How does a small helical protein grip a surface that is both greasy and charged? The target here, a DUF4468 domain-containing protein from Bacteroidota, posed that problem with a stretch of β-sheet and its neighboring loops, where aromatic and aliphatic side chains lay among lysines and other polar residues. Covering nonpolar surface generally pays, but stripping water from a charge costs energy unless a suitable partner takes its place.

The target sequence: MKYLIVVLSLLIVRNSDAQAEDANFLLNKSEVVWQKVYDTKMTKQELITYFKASEKFWLVQVVADTIFTKLKPQKIDPVKTGVAGVPPIVNKTEYKGVVRIELKENKYRITLKNIVLIGDGEILKKGEEQTFEQNYLNKEQTEYRPFFLKRPKEIYNIHFNELFQIAVKAKEEW

The starting design, an 89-residue minibinder: SKKLTLSKEQKEKLMKEFEEAFDKKNAEWIPTLNEIMTFIMVFLDPFFEKYAKEKGVDLFEPQVLELYKEIFSDMLELALKKAPEQAQQ

The two are predicted to dock like this:
């Protein structure tokens, strides 16, 4: 009995840790989804006000405790990622997407999906749109391409994590 | 800024195209509210990008947002009425 409990605990912890590290990027019904839960001290109403005022979003619509909105075209700043060797497809495209923000006491969950890359003229034609799935999933849309897993996943994850983090005013005590 | 509108013909065509796309997408199962909201947002992207360009206005201007919300509301109403019907097929 003692050994069974230990084995189950190890399996649960191991699987949770591996999935948590990769879990921000999910594949749901052949579609790419990025999802993350954030802690916050803001109330639900304060969160709604914050996201309505944010220049990153447009078409903010609130239904119950969920915000449905769209991300305006964004560009990854290579300096902010701290990652060397940003691949051209990541560095030379903007992206947009659909965002759902689920509100709870002291937390919010971001779900980003329908991510679309927008060319600047170098890798994709200026204004050319291609889906995230076209570039980063295999042809059957059953798994992420090895290329995505190697470097782009890390870069997008760092960028998205910061993008959706609510800035908290810090009082300078010095 | 002046209120932006669609002509009767433009709106009828858009709503027809939406209805056809919605029926095709959801022929096999009942969509959730989250799926309906997302579908409408994605469907309207190319239309409003083209509309704003043709009108010579910035897509993100308040008057474009007002029109977008109006059309979105009409599409949401249509989709919510249809979802129970599709469950019966």

All structures and binding effects described here were predicted by computation, and none was measured. In the starting model, the binder's second helix lay across the sheet, while the following loop and third helix met the region around target W58 and L59. Each mutant was made from the best design up to that point, called the parent, and compared with it.

The first mutant combined M37Q in helix 2 with F60I in the loop. Binder M37 had rested on target F68, and binder F60 against target W58 and K72. The pair scored far below the parent, and the model could no longer place the binder with confidence. A more polar side chain at 37 or the missing ring at 60 could have weakened the nonpolar contact, but the two effects could not be separated.

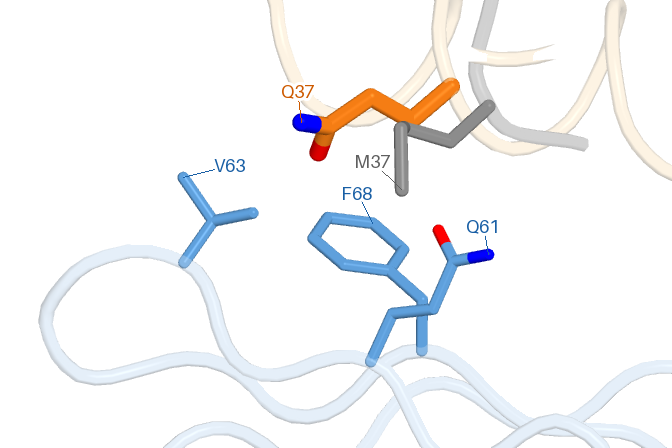
M37Q beside target Q61, V63 and F68, with the old side chain in gray, the new one in orange and target residues in blue. These views use one predicted model apiece and draw its polar contacts as dashes; the text counts only contacts that most of the models share.

N34D changed a helix 2 asparagine that had touched target F68 and R100. This edit was computed to be strongly favorable, and the mutant became the parent. The aspartate formed salt bridges with target R100 and K113. Nearby, binder T38 gained a hydrogen bond to K113 and binder L33 settled onto target V63 and F68, although binder M41 drew away from F68. Aspartate has nearly the shape of asparagine, so the gain probably came from placing a negative charge beside basic side chains.

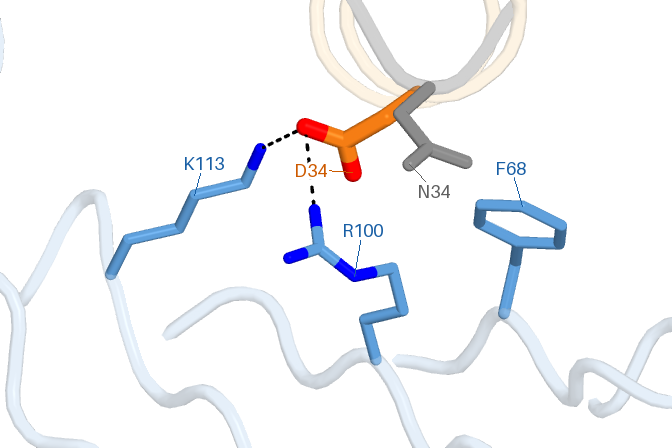
N34D with target F68, R100 and K113.

Next came M37T, F60W and K69I together. In the parent, M37 touched target Q61 and F68, F60 lay against target W58, K72 and P73, and K69 in helix 3 grazed target L59. The mutant scored about level with the parent and was set aside. Threonine still reached F68, tryptophan kept the old ring's partners and added target K70, and isoleucine met target V60. Other contacts lapsed, including that of binder L65 with target L59, so gains and losses may have canceled.

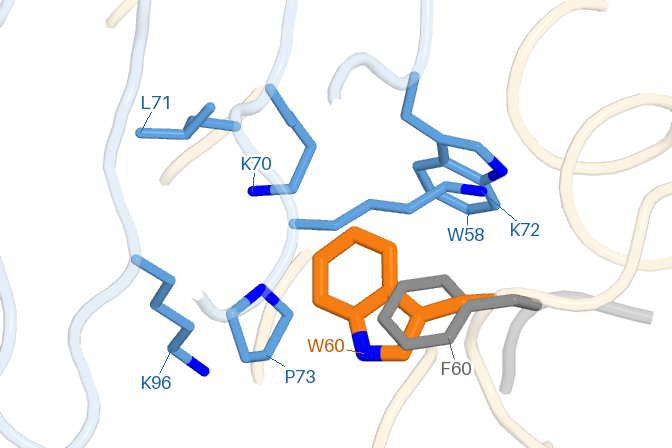
F60W among target W58, K70, K72 and P73.

D45E and L59F altered a helix 2 aspartate that was paired with target K70 and a loop leucine that leaned on target W58. The result was inferior by the score. Yet the glutamate formed salt bridges with target K70 and K96, and the phenylalanine still touched W58. Binder F72 did lose touch with target L59, but the contacts offered no clear explanation.

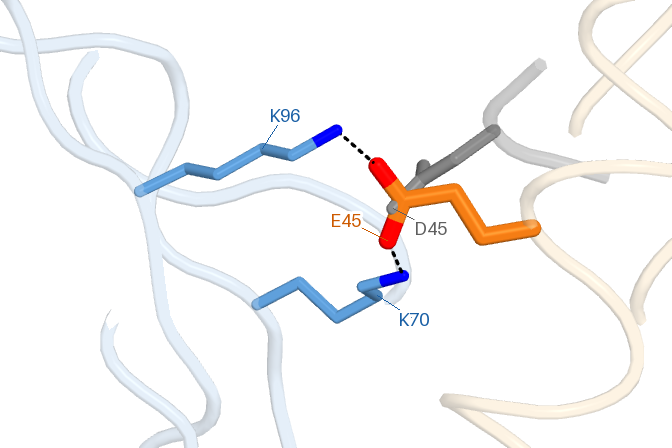
D45E with target K70 and K96.

D45N, on its own, swapped the acidic partner of target K70 for a neutral amide. It scored far below the parent, and no reliable binding arrangement emerged. Because the side chain hardly changed in size, loss of the charge was the likeliest cause.

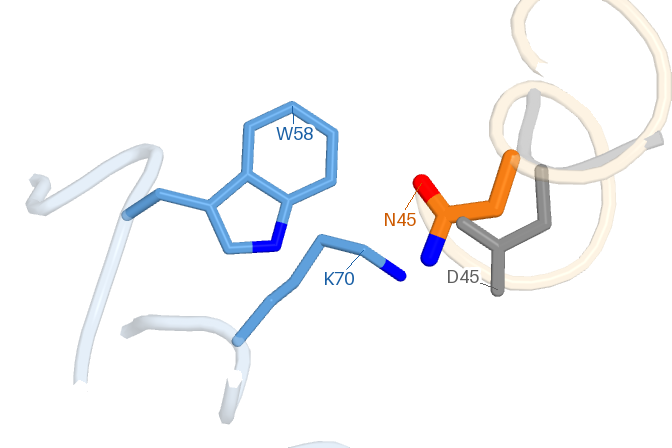
D45N laid onto the parent's pose, near target W58 and K70.

D45F replaced that same partner of K70 with an aromatic ring. The edit was computed to be strongly unfavorable, leaving the binder's placement uncertain. Nonpolar bulk was apparently no substitute for a carboxylate next to this lysine.

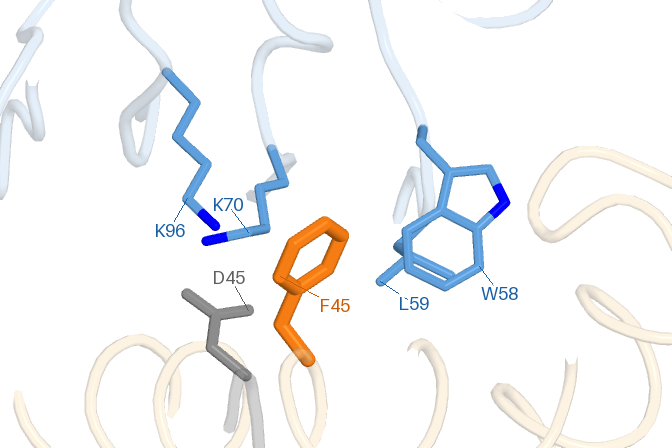
D45F with target W58, L59, K70 and K96.

Another mutant joined V42Y, at a helix 2 valine touching target N114, to F60M, at the ring beside target W58, K72 and P73. It was far inferior by the score and gave no trustworthy model of the complex. Tyrosine may have been too large for the valine's space, flexible methionine may have been a poor stand-in for a flat ring, or both.

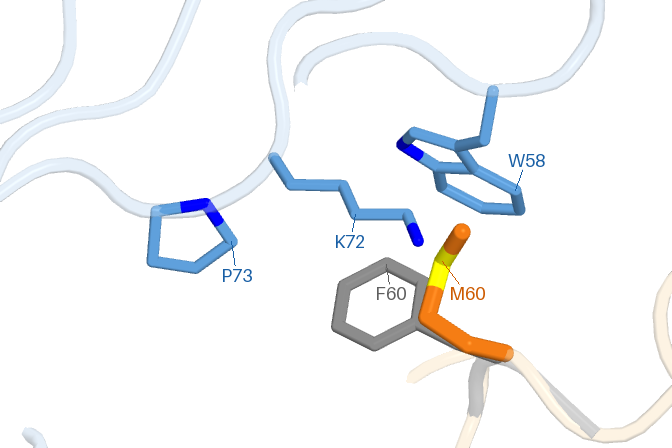
F60M superimposed on the parent's pose, with target W58, K72 and P73.

In helix 3, F72H changed a phenylalanine that lay against target L59 and Q61. The score was essentially unchanged, and the parent stayed. Histidine gave up L59 but remained against Q61 and formed a hydrogen bond with it, which suggested a roughly even trade of nonpolar contact for polar.

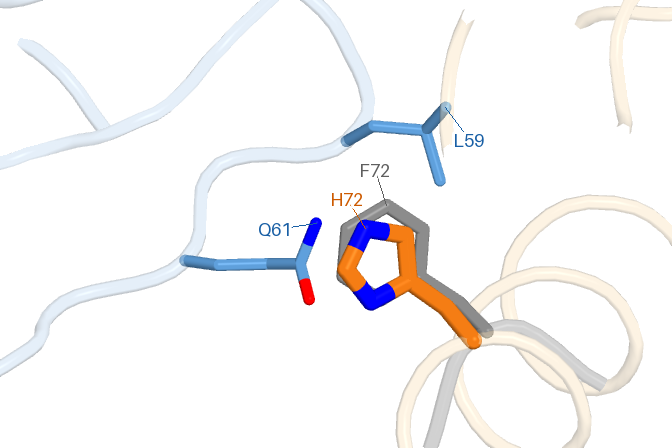
F72H next to target L59 and Q61.

K25L, F60D and F72Y were tried as a set. Binder K25 in helix 1 had no lasting contact with the target, F60 occupied its site by target W58, K72 and P73, and F72 touched target L59 and Q61. This mutant scored far below the parent, with no dependable docking geometry. A small acid in place of the ring at 60 was a plausible cause, though the other edits could have contributed.

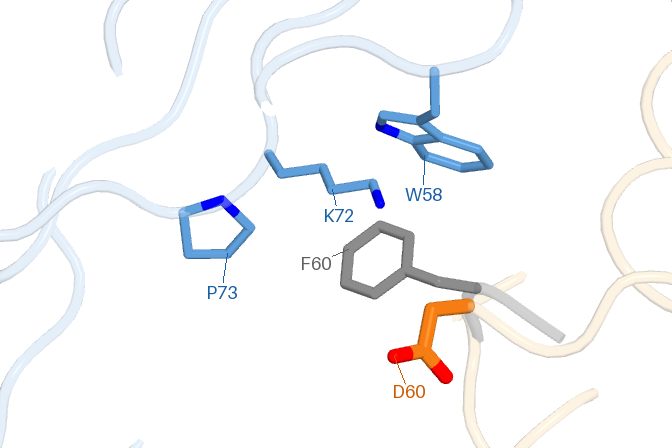
F60D laid onto the parent's pose, beside target W58, K72 and P73.

L33G, D34G and M41R all fell in helix 2. L33 had covered target V63 and F68, D34 had paired with target R100 and K113, and M41 had sat among target L59, T69, K70 and V98. The combination was computed to be strongly unfavorable, and the binder could not be positioned reliably. Any of the edits might have been responsible: the glycines removed interacting side chains and tend to loosen helices, while arginine brought positive charge to a largely nonpolar spot beside a lysine.

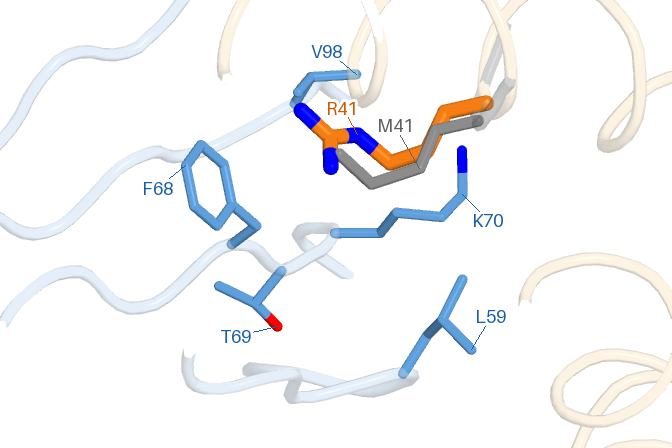
M41R superimposed on the parent's pose, among target L59, F68, T69, K70 and V98.

F60L changed only the loop residue facing target W58, K72 and P73. By the score, it was far inferior to the parent. Leucine still touched W58 and K72 but no longer reached P73. In helix 3, binder Y68 also came away from W58, and binder F72 from target L59. Hydrophobicity alone therefore seemed insufficient at 60, where a broad aromatic face may have both filled the site and helped to seat the next helix.

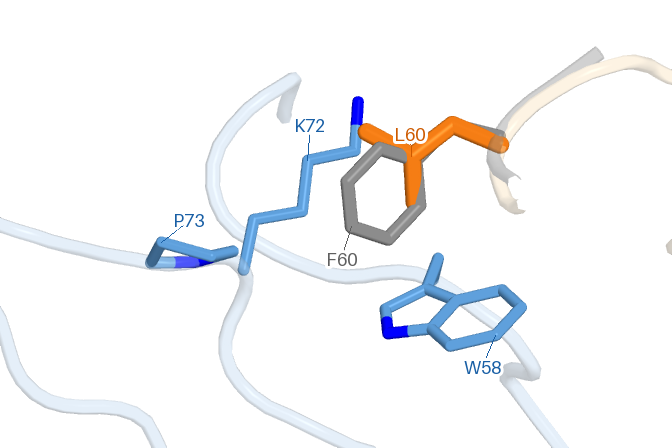
F60L with target W58, K72 and P73.

M41F and Y68E edited both interface helices. The methionine had nestled among target L59, T69, K70 and V98, and the tyrosine, in helix 3, had lain on target W58 and L59. Together they scored far above the parent and were carried forward alongside N34D.

Binder F41 kept the methionine's partners and added target F68. Binder E68 stayed against L59, accepted a hydrogen bond from W58 and formed a salt bridge with K70. Among other shifts, binder D45 gained a salt bridge to target K96, while binder E35 lost its own to target K29. Fuller packing in the center and better charge pairing beside it could both have helped, and neither edit was tested alone.

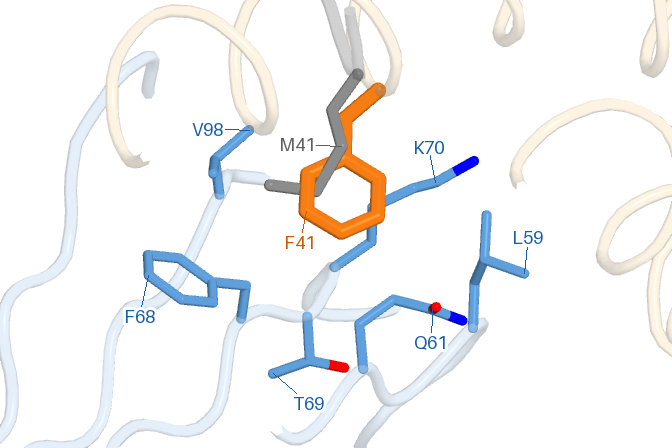
M41F surrounded by target L59, Q61, F68, T69, K70 and V98.

E61S shortened a loop glutamate that only brushed target W58. The edit was computed to be about neutral and was not kept. Serine made the same glancing contact, suggesting that little depended on this side chain.

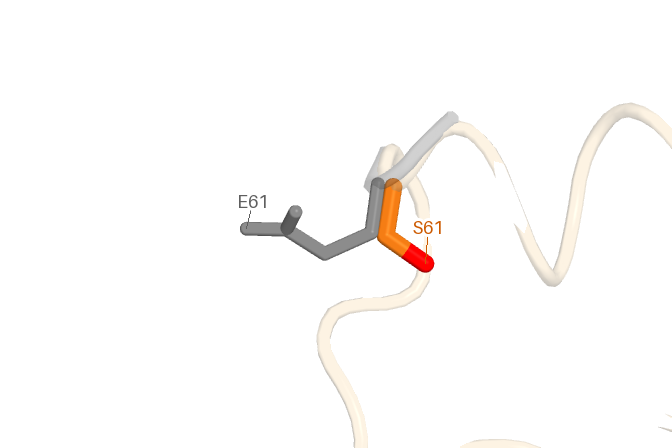
E61S, with no target residue near enough to be drawn.

W29S removed a bulky ring from the loop before helix 2, where it had no consistent partner on the target. The mutant scored on a par with the parent, which was retained. Serine did not engage the target either, as expected for a position outside the interface.

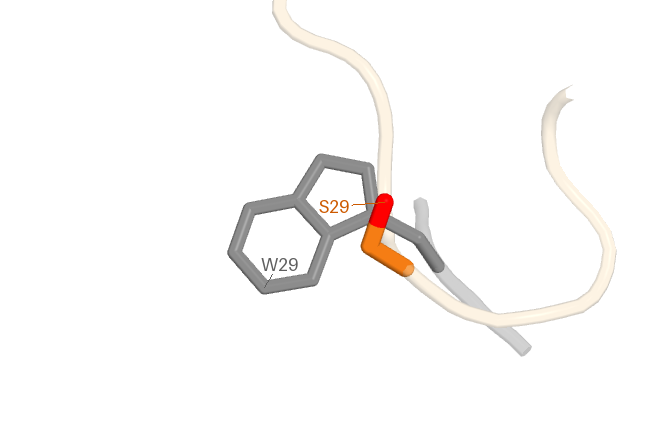
W29S, with no target residue in drawing range.

W29S then appeared with E49R and P84K. Binder E49, in helix 2, had formed a salt bridge with target K96 while lying near the like charge of target E129. Neither W29 nor P84, in helix 3, had made steady contact. This mutant was superior by the score and became the parent, with all three edits.

Arginine reversed the electrostatics, pairing with E129 while sitting close to K96. Binder D45 already offered K96 a partner, so a positive charge at 49 may have been the better complement, even though D45 now lay near E129 too. W29S alone had made no real difference, but E49R could not be given sole credit in this combination.

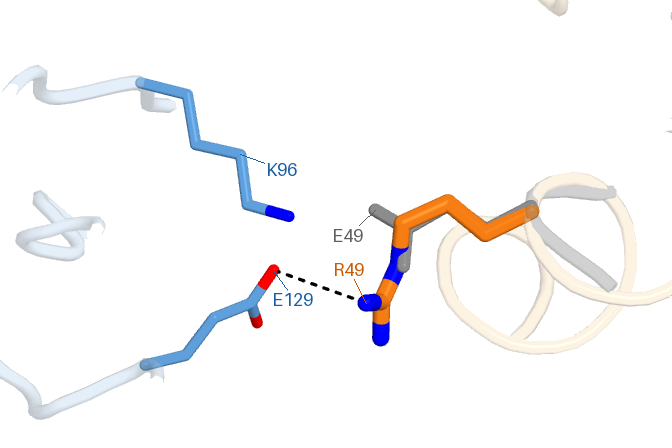
E49R with target K96 and E129.

M37S, R49V and L59V made three binder side chains smaller. M37 had rested on target F68, R49 had paired with target E129, and the loop's L59 had skimmed target W58. The set was computed to be strongly unfavorable. Serine still touched F68, but neither valine held a contact with the target. The lost salt bridge and thinner cover over F68 were both reasonable suspects.

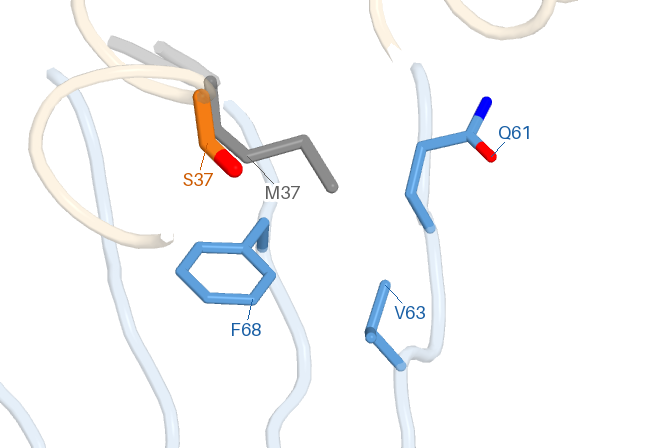
M37S near target Q61, V63 and F68.

F41Q, D45I and R49D ran along one face of helix 2. F41 had filled the central patch around target L59, F68 and V98, D45 had bridged target K70 and K96, and R49 had paired with target E129. The mutant scored far below the parent. Glutamine made a hydrogen bond to the backbone of target T69 but packed only against V98, and isoleucine scarcely reached the lysines. Aspartate at 49 paired with K96, close to the like charge of E129. The new polar contacts presumably could not repay the loss of the ring and the former salt bridges.

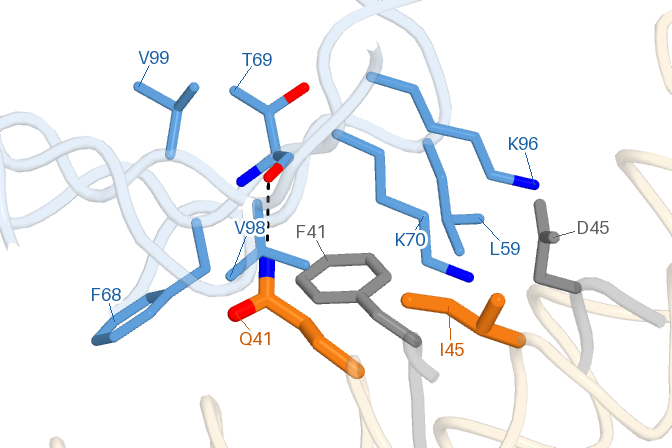
F41Q and D45I with target L59, F68, T69, K70, K96 and V98.

R49A was combined with E68Y, a return to the starting tyrosine. The arginine had been paired with target E129, and the glutamate had engaged target W58, L59 and K70. This mutant was inferior by the score. Alanine made no lasting contact, while tyrosine lay on W58 and L59 without the hydrogen bond or salt bridge. Binder D45 also lost its link to target K96. The result was consistent with useful charge pairing at 49, 68 or both.

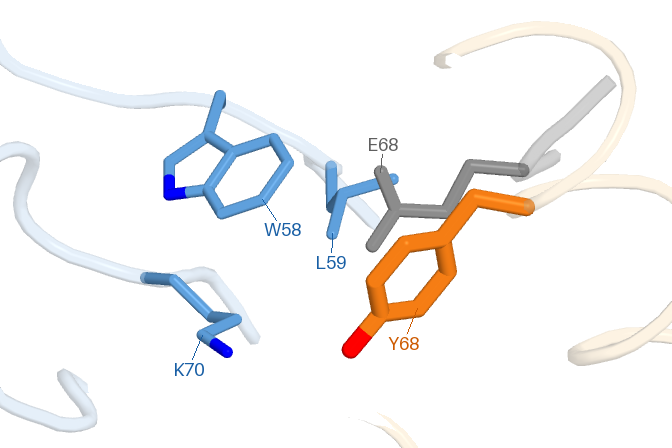
E68Y beside target W58, L59 and K70.

The best design overall thus carried W29S, N34D, M41F, E49R, Y68E and P84K. It scored far above the starting design, and its interface was predicted with confidence.

Its sequence: SKKLTLSKEQKEKLMKEFEEAFDKKNAESIPTLDEIMTFIFVFLDPFFRKYAKEKGVDLFEPQVLELEKEIFSDMLELALKKAKEQAQQ

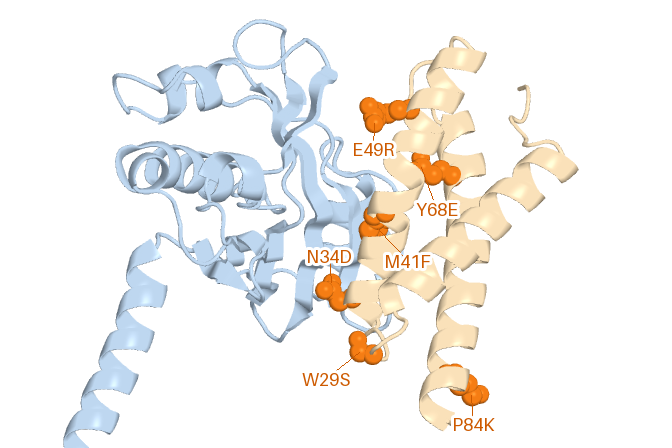
The whole final complex, with the target in pale blue, the binder in pale orange and side chains that differ from the start as orange spheres.

For this target, the predictions favored a nonpolar center bordered by matched charges. In helix 2 of the binder, that meant phenylalanine at 41 over target L59, F68 and V98, with L33 and M37 extending the cover over F68. On either side, they favored aspartate at 34 for target R100 and K113, supported by a hydrogen bond from binder T38, and aspartate at 45 for target K70 and K96. In the binder's loop, they favored an aromatic ring at 60 against target W58, K72 and P73. The preferences at 34, 45 and 60 were the best supported, because single edits isolated them.

The case for phenylalanine at 41, glutamate at 68 facing target W58 and K70, and arginine at 49 facing target E129 rested on combined edits. Binder positions 29 and 61 tolerated serine, and 72 tolerated histidine. The changes to avoid, for predicted binding, were neutralizing the acid at 34 or 45 and replacing the ring at 60 with a nonaromatic side chain. With less certainty, the predictions also argued against a polar or charged residue at 41.